# Fitting a nanobody to a DUF1330 protein

How does a binder grip a surface where oily and charged groups sit side by side? This site, on a DUF1330 domain-containing protein from Nostocaceae, spans helix, strand and loop. Its aromatic rings and methionines offer nonpolar contact, while neighboring polar groups need water or a hydrogen-bonding partner.

Target sequence: MLIMLYYKLVGHTPVAVNSLLEWQDYLHSVQDSGQHLVAETIVGEAKVSTNFSGFDLTFGDPPLLFETMVLGGPHHGRMQRYSTWEQARFGHDRTVIEVMTTSPPDE

Starting nanobody: QVQLQQSGGGLVQAGGSLRLSCAASGRTGWIKAMGWFRQAPGKEREFVGGINLEAGSTTYADSVRGRFTISRDDAKATVYLQMNSLKPEDTAVYYCATGPSWSGLGNEAAYAIWGQGTQVTVSS

Folding the sequences together gives this model.
Amino acid sequence: MLIMLYYKLVGHTPVAVNSLLEWQDYLHSVQDSGQHLVAETIVGEAKVSTNFSGFDLTFGDPPLLFETMVLGGPHHGRMQRYSTWEQARFGHDRTVIEVMTTSPPDE
Amino acid sequence: QVQLQQSGGGLVQAGGSLRLSCAASGRTGWIKAMGWFRQAPGKEREFVGGINLEAGSTTYADSVRGRFTISRDDAKATVYLQMNSLKPEDTAVYYCATGPSWSGLGNEAAYAIWGQGTQVTVSS
Repeated sequence: MLIMLYYKLVGHTPVAVNSLLEWQDYLHSVQDSGQHLVAETIVGEAKVSTNFSGFDLTFGDPPLLFETMVLGGPHHGRMQRYSTWEQARFGHDRTVIEVMTTSPPDE
Repeated sequence: QVQLQQSGGGLVQAGGSLRLSCAASGRTGWIKAMGWFRQAPGKEREFVGGINLEAGSTTYADSVRGRFTISRDDAKATVYLQMNSLKPEDTAVYYCATGPSWSGLGNEAAYAIWGQGTQVTVSS
């Protein structure tokens, strides 16, 4: 059960890890490589950031291991999760478009 | 490797206040959240409150809502827990923790690195 909670990336593919210690070691390694970062896009004053989190507390099938956060602007704090790198990349681009197109109401 | 330096704590009378600090150092680029947990004698460790370090939003357990406040000093990479109107039932060892996700702040499994804990004792 605990093993299926935590994941690392091998390439773009999530792989379950065997222990919390292995997960901690992975997290420290990605700081040097940037491997956890799927994409980051600046839209005006907002930043859309999409990352591999490496765990899913819901024990989903498939697990939700990637997440997008919008920082700044009218969408500040918006979050979305995904199961695969490809879904995360697509979700990132969709979020960028939505942030770009949500101007204040006309009146 | 990330290290969490906890400070603060101690003995205080009911109705009093304390401020706990948790400073992160080391390889912190993966950290997205910080949380506070506590464990009273004979009880399971419980969530107190947490902060999304990128959005700044906070979440609190019902038992401390309105009395405890999380704040941060980004220049010092430090998160604080301001505890007001303390009650004897707040007596516990308090832990700070960090994790790689903006979600799941209330679940200890979302946190990868933990501080050593500090004792808070509230006398009646």

Nothing here is measured: all structures and outcomes are computed. Numbering runs sequentially along each chain, without an antibody scheme. Substituted residues belong to the binder, and the partners they touch belong to the target. Each trial is compared with the incumbent, the best design so far.

## Trial 1: E54F and P100V

Glu54 in CDR2 touches target Leu71, and Pro100 in CDR3 rests against Trp23, Leu27 and Phe55. What happens with phenylalanine and valine?

Prediction: Binding is expected to be weaker, so the starting design stays. Phe54 spreads across Lys47, Ser49, Met69, Val70 and Leu71, but Val100 loses Leu27. Losing proline's fit or rigidity may outweigh the added contact.

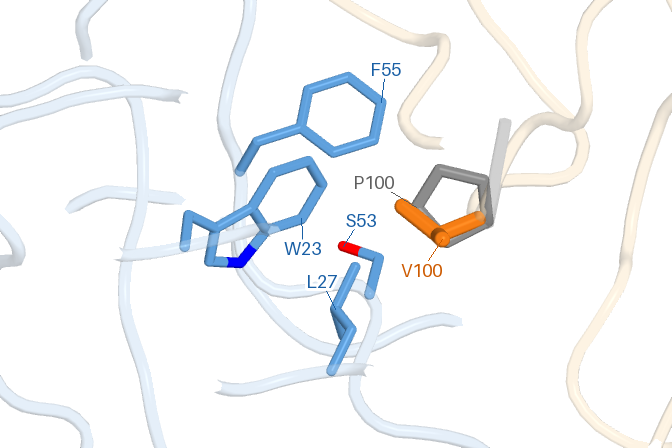
P100V beside target Trp23, Leu27, Ser53 and Phe55, with the old side chain gray, the new one orange and target residues blue. Each close-up shows one of several predicted models, with close polar atoms joined by dashes; the text counts only contacts that most of the models share.

## Trial 2: R27K, N107R and A109G

Arg27 in CDR1 touches target Gln31 and forms a salt bridge with Asp32. In CDR3, Asn107 meets Leu57, and Ala109's backbone hydrogen-bonds to Tyr6. Do these side chains matter?

Prediction: The substitutions are predicted to be harmless, and the incumbent remains. Lys27 keeps the salt bridge, Arg107 reaches Leu57, and Gly109 holds the backbone bond. Each replacement apparently does the same job.

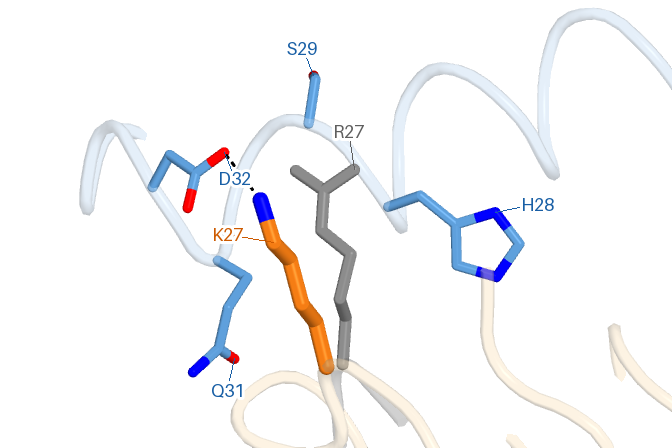
R27K near target His28, Gln31 and Asp32.

## Trial 3: P100V, A109Y and A112G

Pro100 touches target Trp23, Leu27 and Phe55, and Ala109 bonds to Tyr6. Ala112, also in CDR3, lies against Trp23 and hydrogen-bonds through its backbone to Gln24. How does this combination fare?

Prediction: Predicted affinity is lower, and the variant is dropped. Both backbone bonds survive, but Gly112 loses Trp23, and Val100 trades Leu27 and Phe55 for Ser53. Thinner nonpolar contact is a plausible cause.

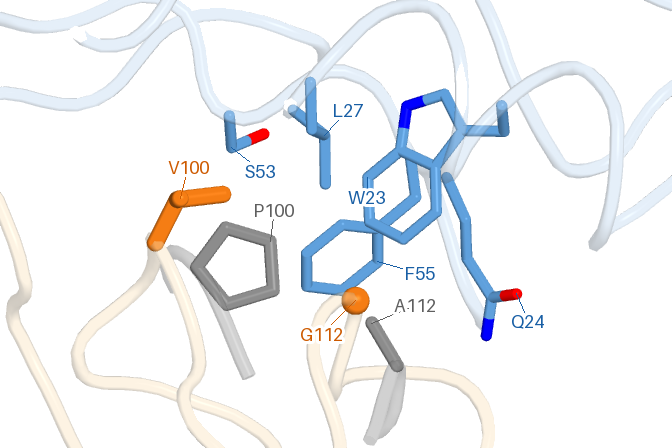
P100V and A112G beside target Trp23, Gln24, Leu27 and Phe55.

## Trial 4: G29T and W102N

Gly29 in CDR1 makes a backbone hydrogen bond to target Gln31. Trp102 in CDR3 covers Ser49, Glu67, Thr68, Met69 and Met79, its backbone bonding to Glu67. Can small polar residues stand in?

Prediction: The pair is predicted to diminish binding and is set aside. Thr29 bonds to Gln31's backbone, but Asn102 only grazes Glu67 and Met69. Asparagine probably cannot replace the broad indole ring against these strands.

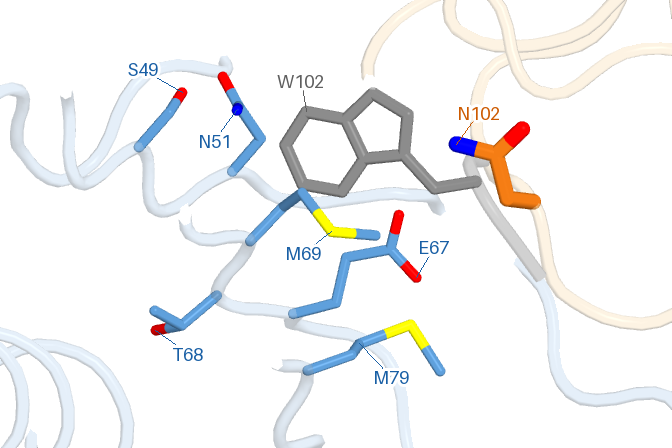
W102N near target Ser49, Glu67, Met69 and Met79.

## Trial 5: P100I and S101H

Pro100 sits against target Trp23, Leu27 and Phe55, while neighboring Ser101 touches Phe55 and hydrogen-bonds to Glu67. What does extra bulk do?

Prediction: Modelled binding is weaker, leaving the incumbent in place. The binder shifts: Ile100 meets Leu27, Gln31 and His36, His101 lacks the Glu67 bond, and binder Arg27 loses its salt bridge. The larger pair may not fit the original position.

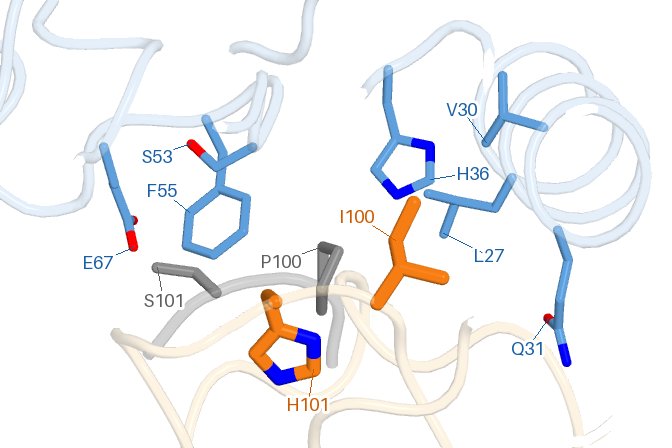
P100I and S101H among target Leu27, Gln31, His36, Phe55 and Glu67.

## Trial 6: T28S and S103P

Thr28 in CDR1 bonds through its backbone to target Gln31. Ser103 in CDR3 hydrogen-bonds to Glu67 and touches Met79. How do serine and proline compare?

Prediction: Predicted affinity is far lower, and neither substitution is kept. The binder cannot be placed reliably. Proline, which restricts the backbone and lacks an amide hydrogen, may distort CDR3, though it is not tested alone.

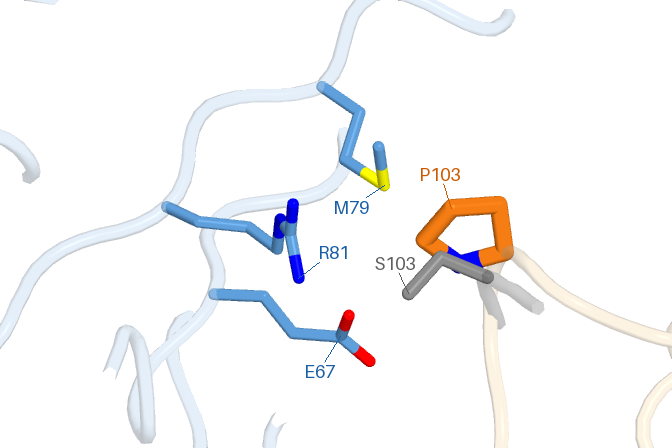
S103P near target Glu67, Met79 and Arg81.

## Trial 7: R27T and I113S

Arg27 touches target Gln31 and pairs with Asp32, while Ile113 in CDR3 leans on Gln24 and His28. What follows from shortening both?

Prediction: Computed binding is about the same, so the incumbent stands. Thr27 keeps Gln31 without a salt bridge, and Ser113 hydrogen-bonds to His28. The charge pair seems dispensable, unless the new bond compensates.

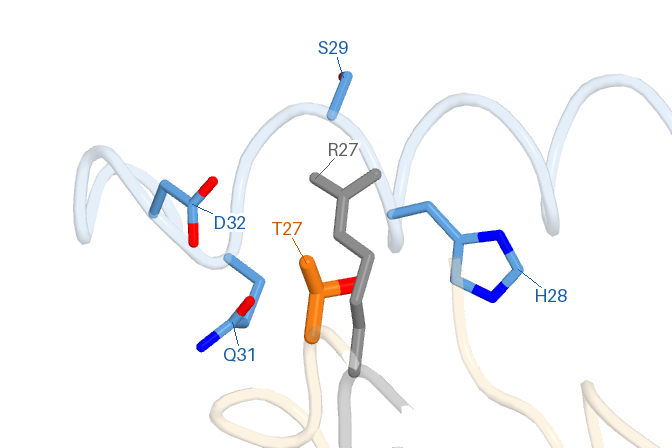
R27T near target His28, Gln31 and Asp32.

## Trial 8: N107S and A110Q

In CDR3, Asn107 contacts target Leu57 and Ala110 contacts Phe55. What if one shrinks and the other grows?

Prediction: Predicted affinity hardly moves, and nothing carries forward. Ser107 only skims Phe55 and Leu57. Gln110 keeps Phe55, which gains binder Ala109 but loses Pro100 and Ser101. The exchanges may roughly cancel.

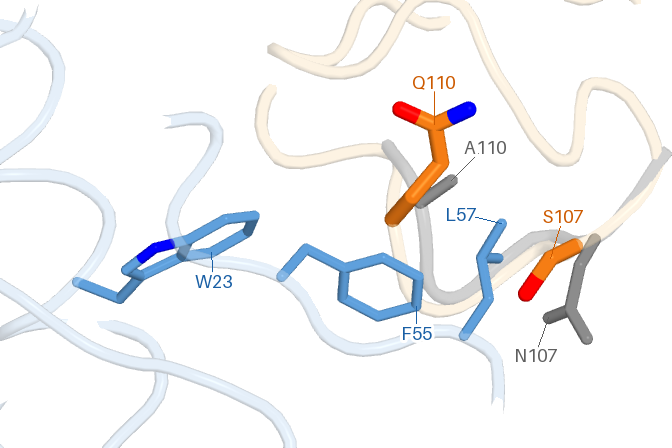
A110Q and N107S beside target Trp23, Phe55 and Leu57.

## Trial 9: W30F and P100V

Trp30 in CDR1 lies against target Leu27 and His28, and Pro100 against Trp23, Leu27 and Phe55. Are other nonpolar residues equivalent?

Prediction: These substitutions are predicted to be harmful and are discarded. Phe30 leaves its helix partners for Gln31, and Val100 exchanges Phe55 for Ser53. Shape probably matters here as well as oiliness.

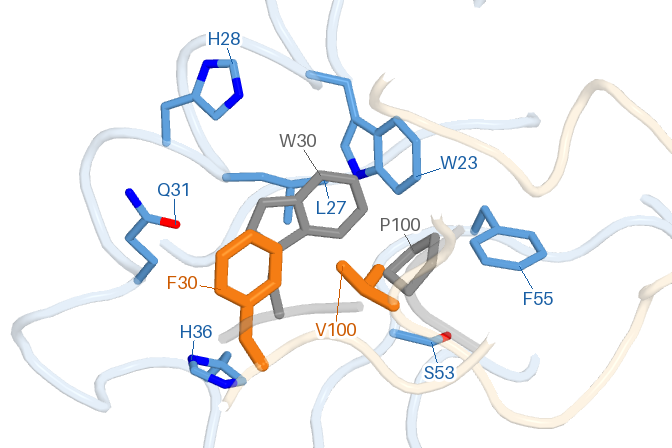
P100V and W30F near target Trp23, Leu27, His28, Gln31 and Phe55.

## Trial 10: N107P and A112R

Asn107 touches target Leu57, while Ala112 meets Trp23 and bonds to Gln24. What do a rigid ring and a long cation bring?

Prediction: Binding is expected to be much weaker, so the incumbent holds. No dependable complex emerges. Arginine may crowd the target helix, or proline may bend CDR3 unfavorably.

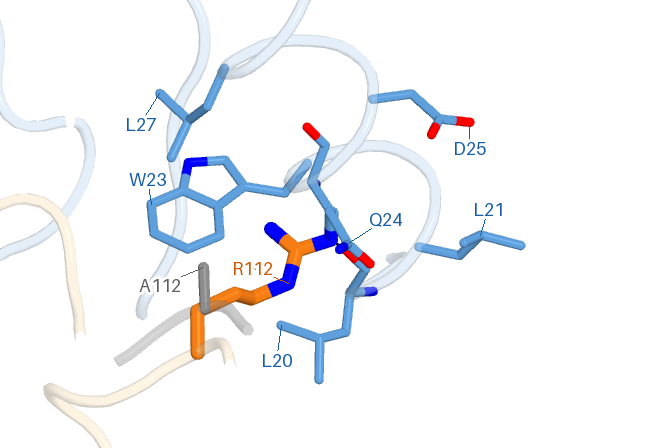
A112R beside target Leu20, Trp23, Gln24 and Leu27.

## Trial 11: G29L and E54A

Gly29's backbone bonds to target Gln31, and Glu54 touches Leu71. What happens when both become aliphatic?

Prediction: The pair is predicted to be neutral and is not adopted. Leu29 rests against Gln31 in place of the bond, and Ala54 still touches Leu71. Glutamate's charge appears to contribute little.

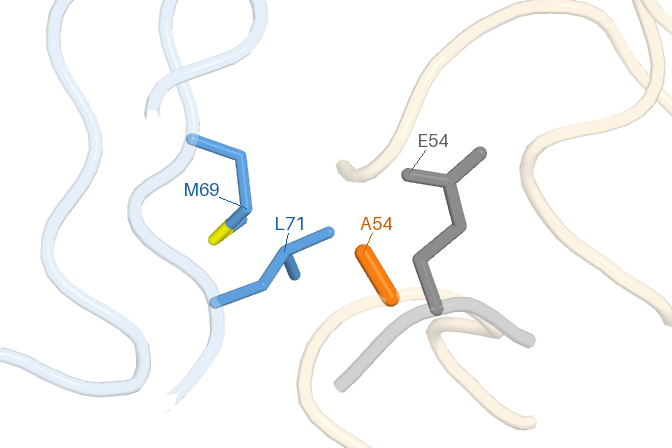
E54A beside target Met69 and Leu71.

## Trial 12: E54F and S103I

Glu54 touches target Leu71, while Ser103 bonds to Glu67 and touches Met79. How do larger nonpolar residues fare?

Prediction: Predicted binding is stronger, and this becomes the incumbent. Phe54 covers Lys47, Ser49, Met69, Val70 and Leu71. Ile103 gives up the hydrogen bond and lies against Met79 and Arg81, while binder Arg27's salt bridge disappears.

Broader nonpolar contact probably outweighs those polar losses, though the credit cannot be divided. Phe54 makes the same contacts in trial 1, which casts suspicion on P100V there.

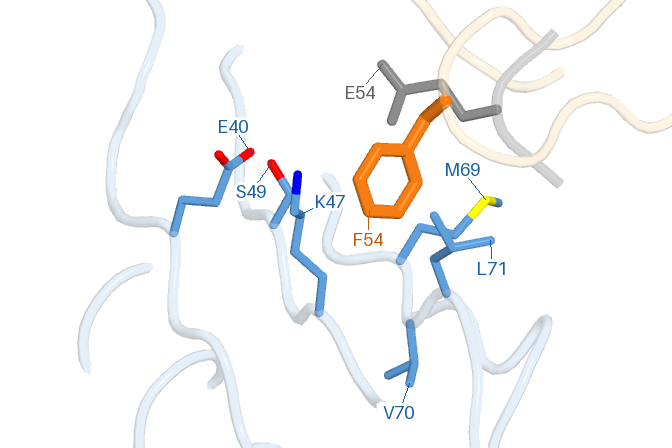
E54F among target Lys47, Ser49, Met69, Val70 and Leu71.

## Trial 13: W102R, G104M and A112I

Trp102 now covers target Ser49, Asn51, Glu67, Thr68 and Met69. Gly104 brushes Leu57, and Ala112 meets Trp23 and Gln24. Can CDR3 take these replacements?

Prediction: The set is predicted to diminish binding sharply and is dropped. With no trustworthy placement, contacts cannot explain why. Arginine might pair with Glu67 but would hardly reproduce tryptophan's broad face, and the other substitutions may add crowding.

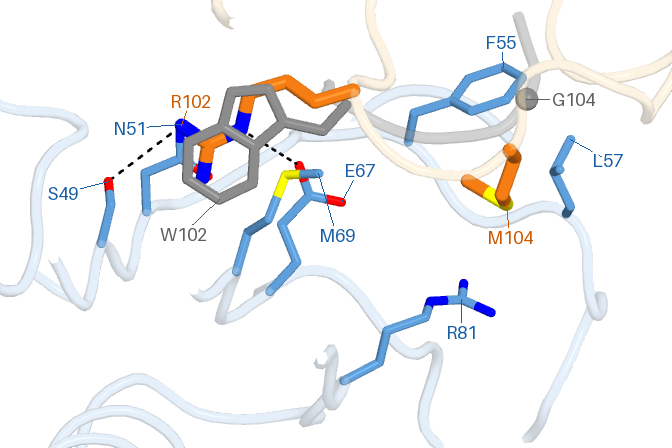
W102R and G104M near target Ser49, Leu57, Glu67 and Met69.

## Trial 14: R27H, W102L and I103A

Arg27 touches target Gln31, Trp102 spans the strands around Glu67 and Met69, and Ile103 meets Met79 and Arg81. Will smaller residues suffice?

Prediction: Computed affinity is much lower, and the incumbent stays. The model finds no convincing arrangement. Since position 27 accepts lysine and threonine, lost bulk at 102 and 103 is the likelier cause.

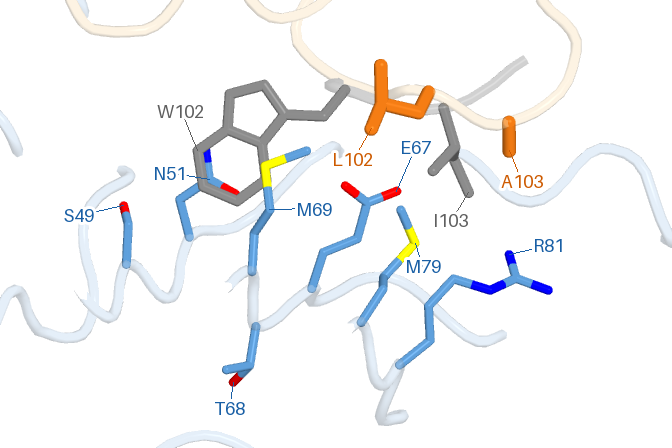
W102L and I103A near target Glu67, Met69, Met79 and Arg81.

## Trial 15: F54I and I103E

Phe54 stretches across target Lys47, Ser49, Met69, Val70 and Leu71, and Ile103 touches Met79 and Arg81. What do a branched chain and an acid offer?

Prediction: This pair is predicted to be very harmful and is not retained. Ile54 keeps only Met69 and Leu71. Glu103 forms no salt bridge with Arg81 and scarcely reaches Phe55, Glu67 and Met79. Reduced contact and repulsion from Glu67 may both contribute.

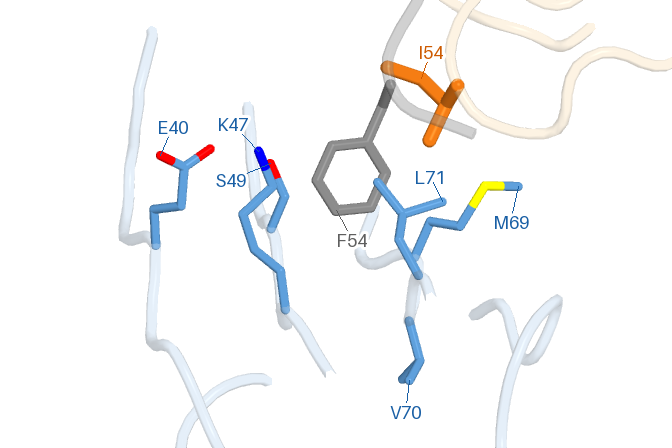
F54I among target Lys47, Ser49, Met69 and Leu71.

## Trial 16: S101G, G106D and A110V

Ser101 touches target Phe55 and bonds to Glu67, Gly106 in CDR3 has no lasting partner, and Ala110 touches Phe55. What do these substitutions do together?

Prediction: They are predicted to boost binding, and all enter the new incumbent. Val110 reaches both Phe55 and Leu57, and binder Pro100 regains Leu27, a contact lost in trial 12. Gly101 makes only faint contact, and Asp106 has no steady partner. A closer nonpolar fit may be responsible, but no substitution is isolated.

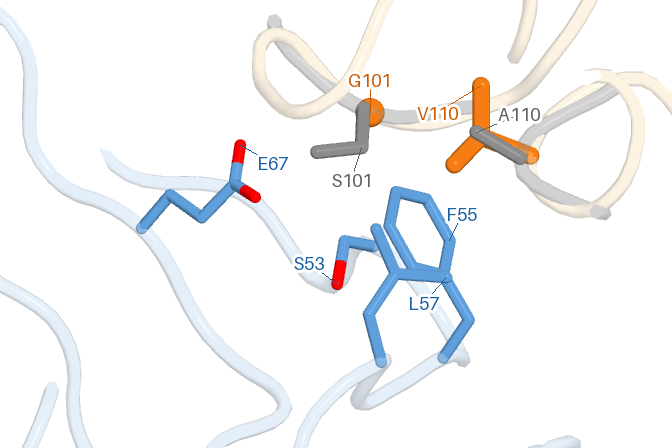
S101G and A110V near target Ser53, Phe55, Leu57 and Glu67.

## Trial 17: G29I, N107D and Y111T

Gly29's backbone now bonds to target Asp32. Asn107 touches Leu57, and Tyr111 in CDR3 lightly contacts Trp23. How does the incumbent respond?

Prediction: Modelled binding is far weaker, so the variant is discarded. Its placement is too uncertain for contacts to explain the result. Tyr111 may support the loop, or Asp107 may sit poorly beside binder Asp106.

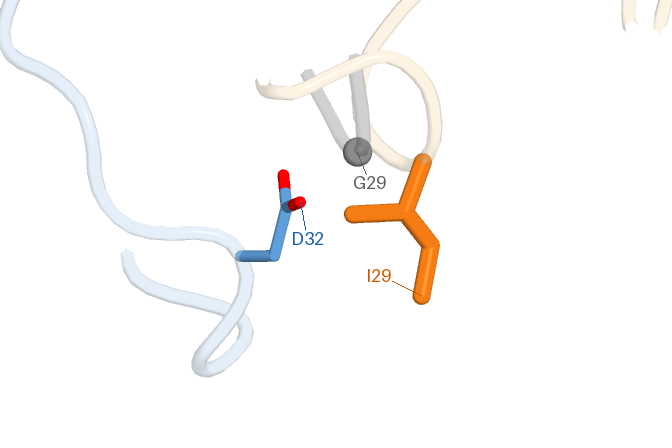
G29I near target Asp32, with the variant laid onto the earlier design's pose.

## The resulting design

The overall best comes from trial 16 and carries E54F, S101G, S103I, G106D and A110V. Its interface is modelled with confidence, and its predicted binding is much stronger than the starting nanobody's.

Final nanobody: QVQLQQSGGGLVQAGGSLRLSCAASGRTGWIKAMGWFRQAPGKEREFVGGINLFAGSTTYADSVRGRFTISRDDAKATVYLQMNSLKPEDTAVYYCATGPGWIGLDNEAVYAIWGQGTQVTVSS

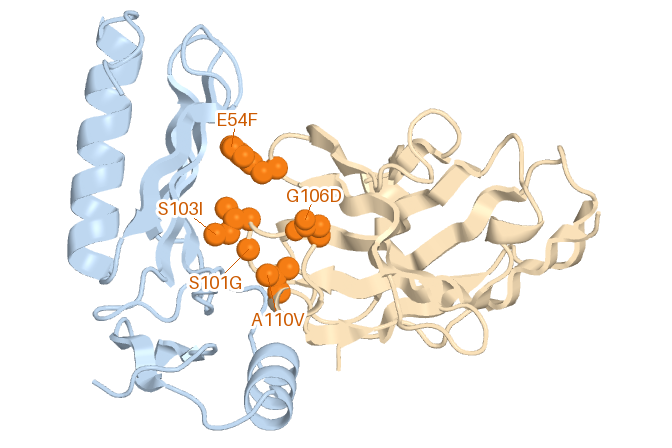
The final complex, target pale blue and binder pale orange, with side chains that differ from the start as orange spheres.

## What this target wants

The predictions favor broad nonpolar coverage of the target's strands: binder Phe54 over Met69 and Leu71, Trp102 over Ser49, Asn51, Glu67 and Met69, and Ile103 against Met79 and Arg81. Toward the target's helix and loop, they favor binder Trp30 against Leu27, compact Pro100 and Ala112 against Trp23, and Val110 against Phe55 and Leu57.

Backbone hydrogen bonds from binder positions 102, 109 and 112 to target Glu67, Tyr6 and Gln24 persist in the final design. The salt bridge at binder position 27 and the serine bonds at 101 and 103 appear expendable.

The predictions disfavor replacing binder Pro100 or Trp102, adding bulk at 112, placing proline or glutamate at 103, and placing proline or aspartate at 107. Every trial combines substitutions, so each single-position preference remains an inference.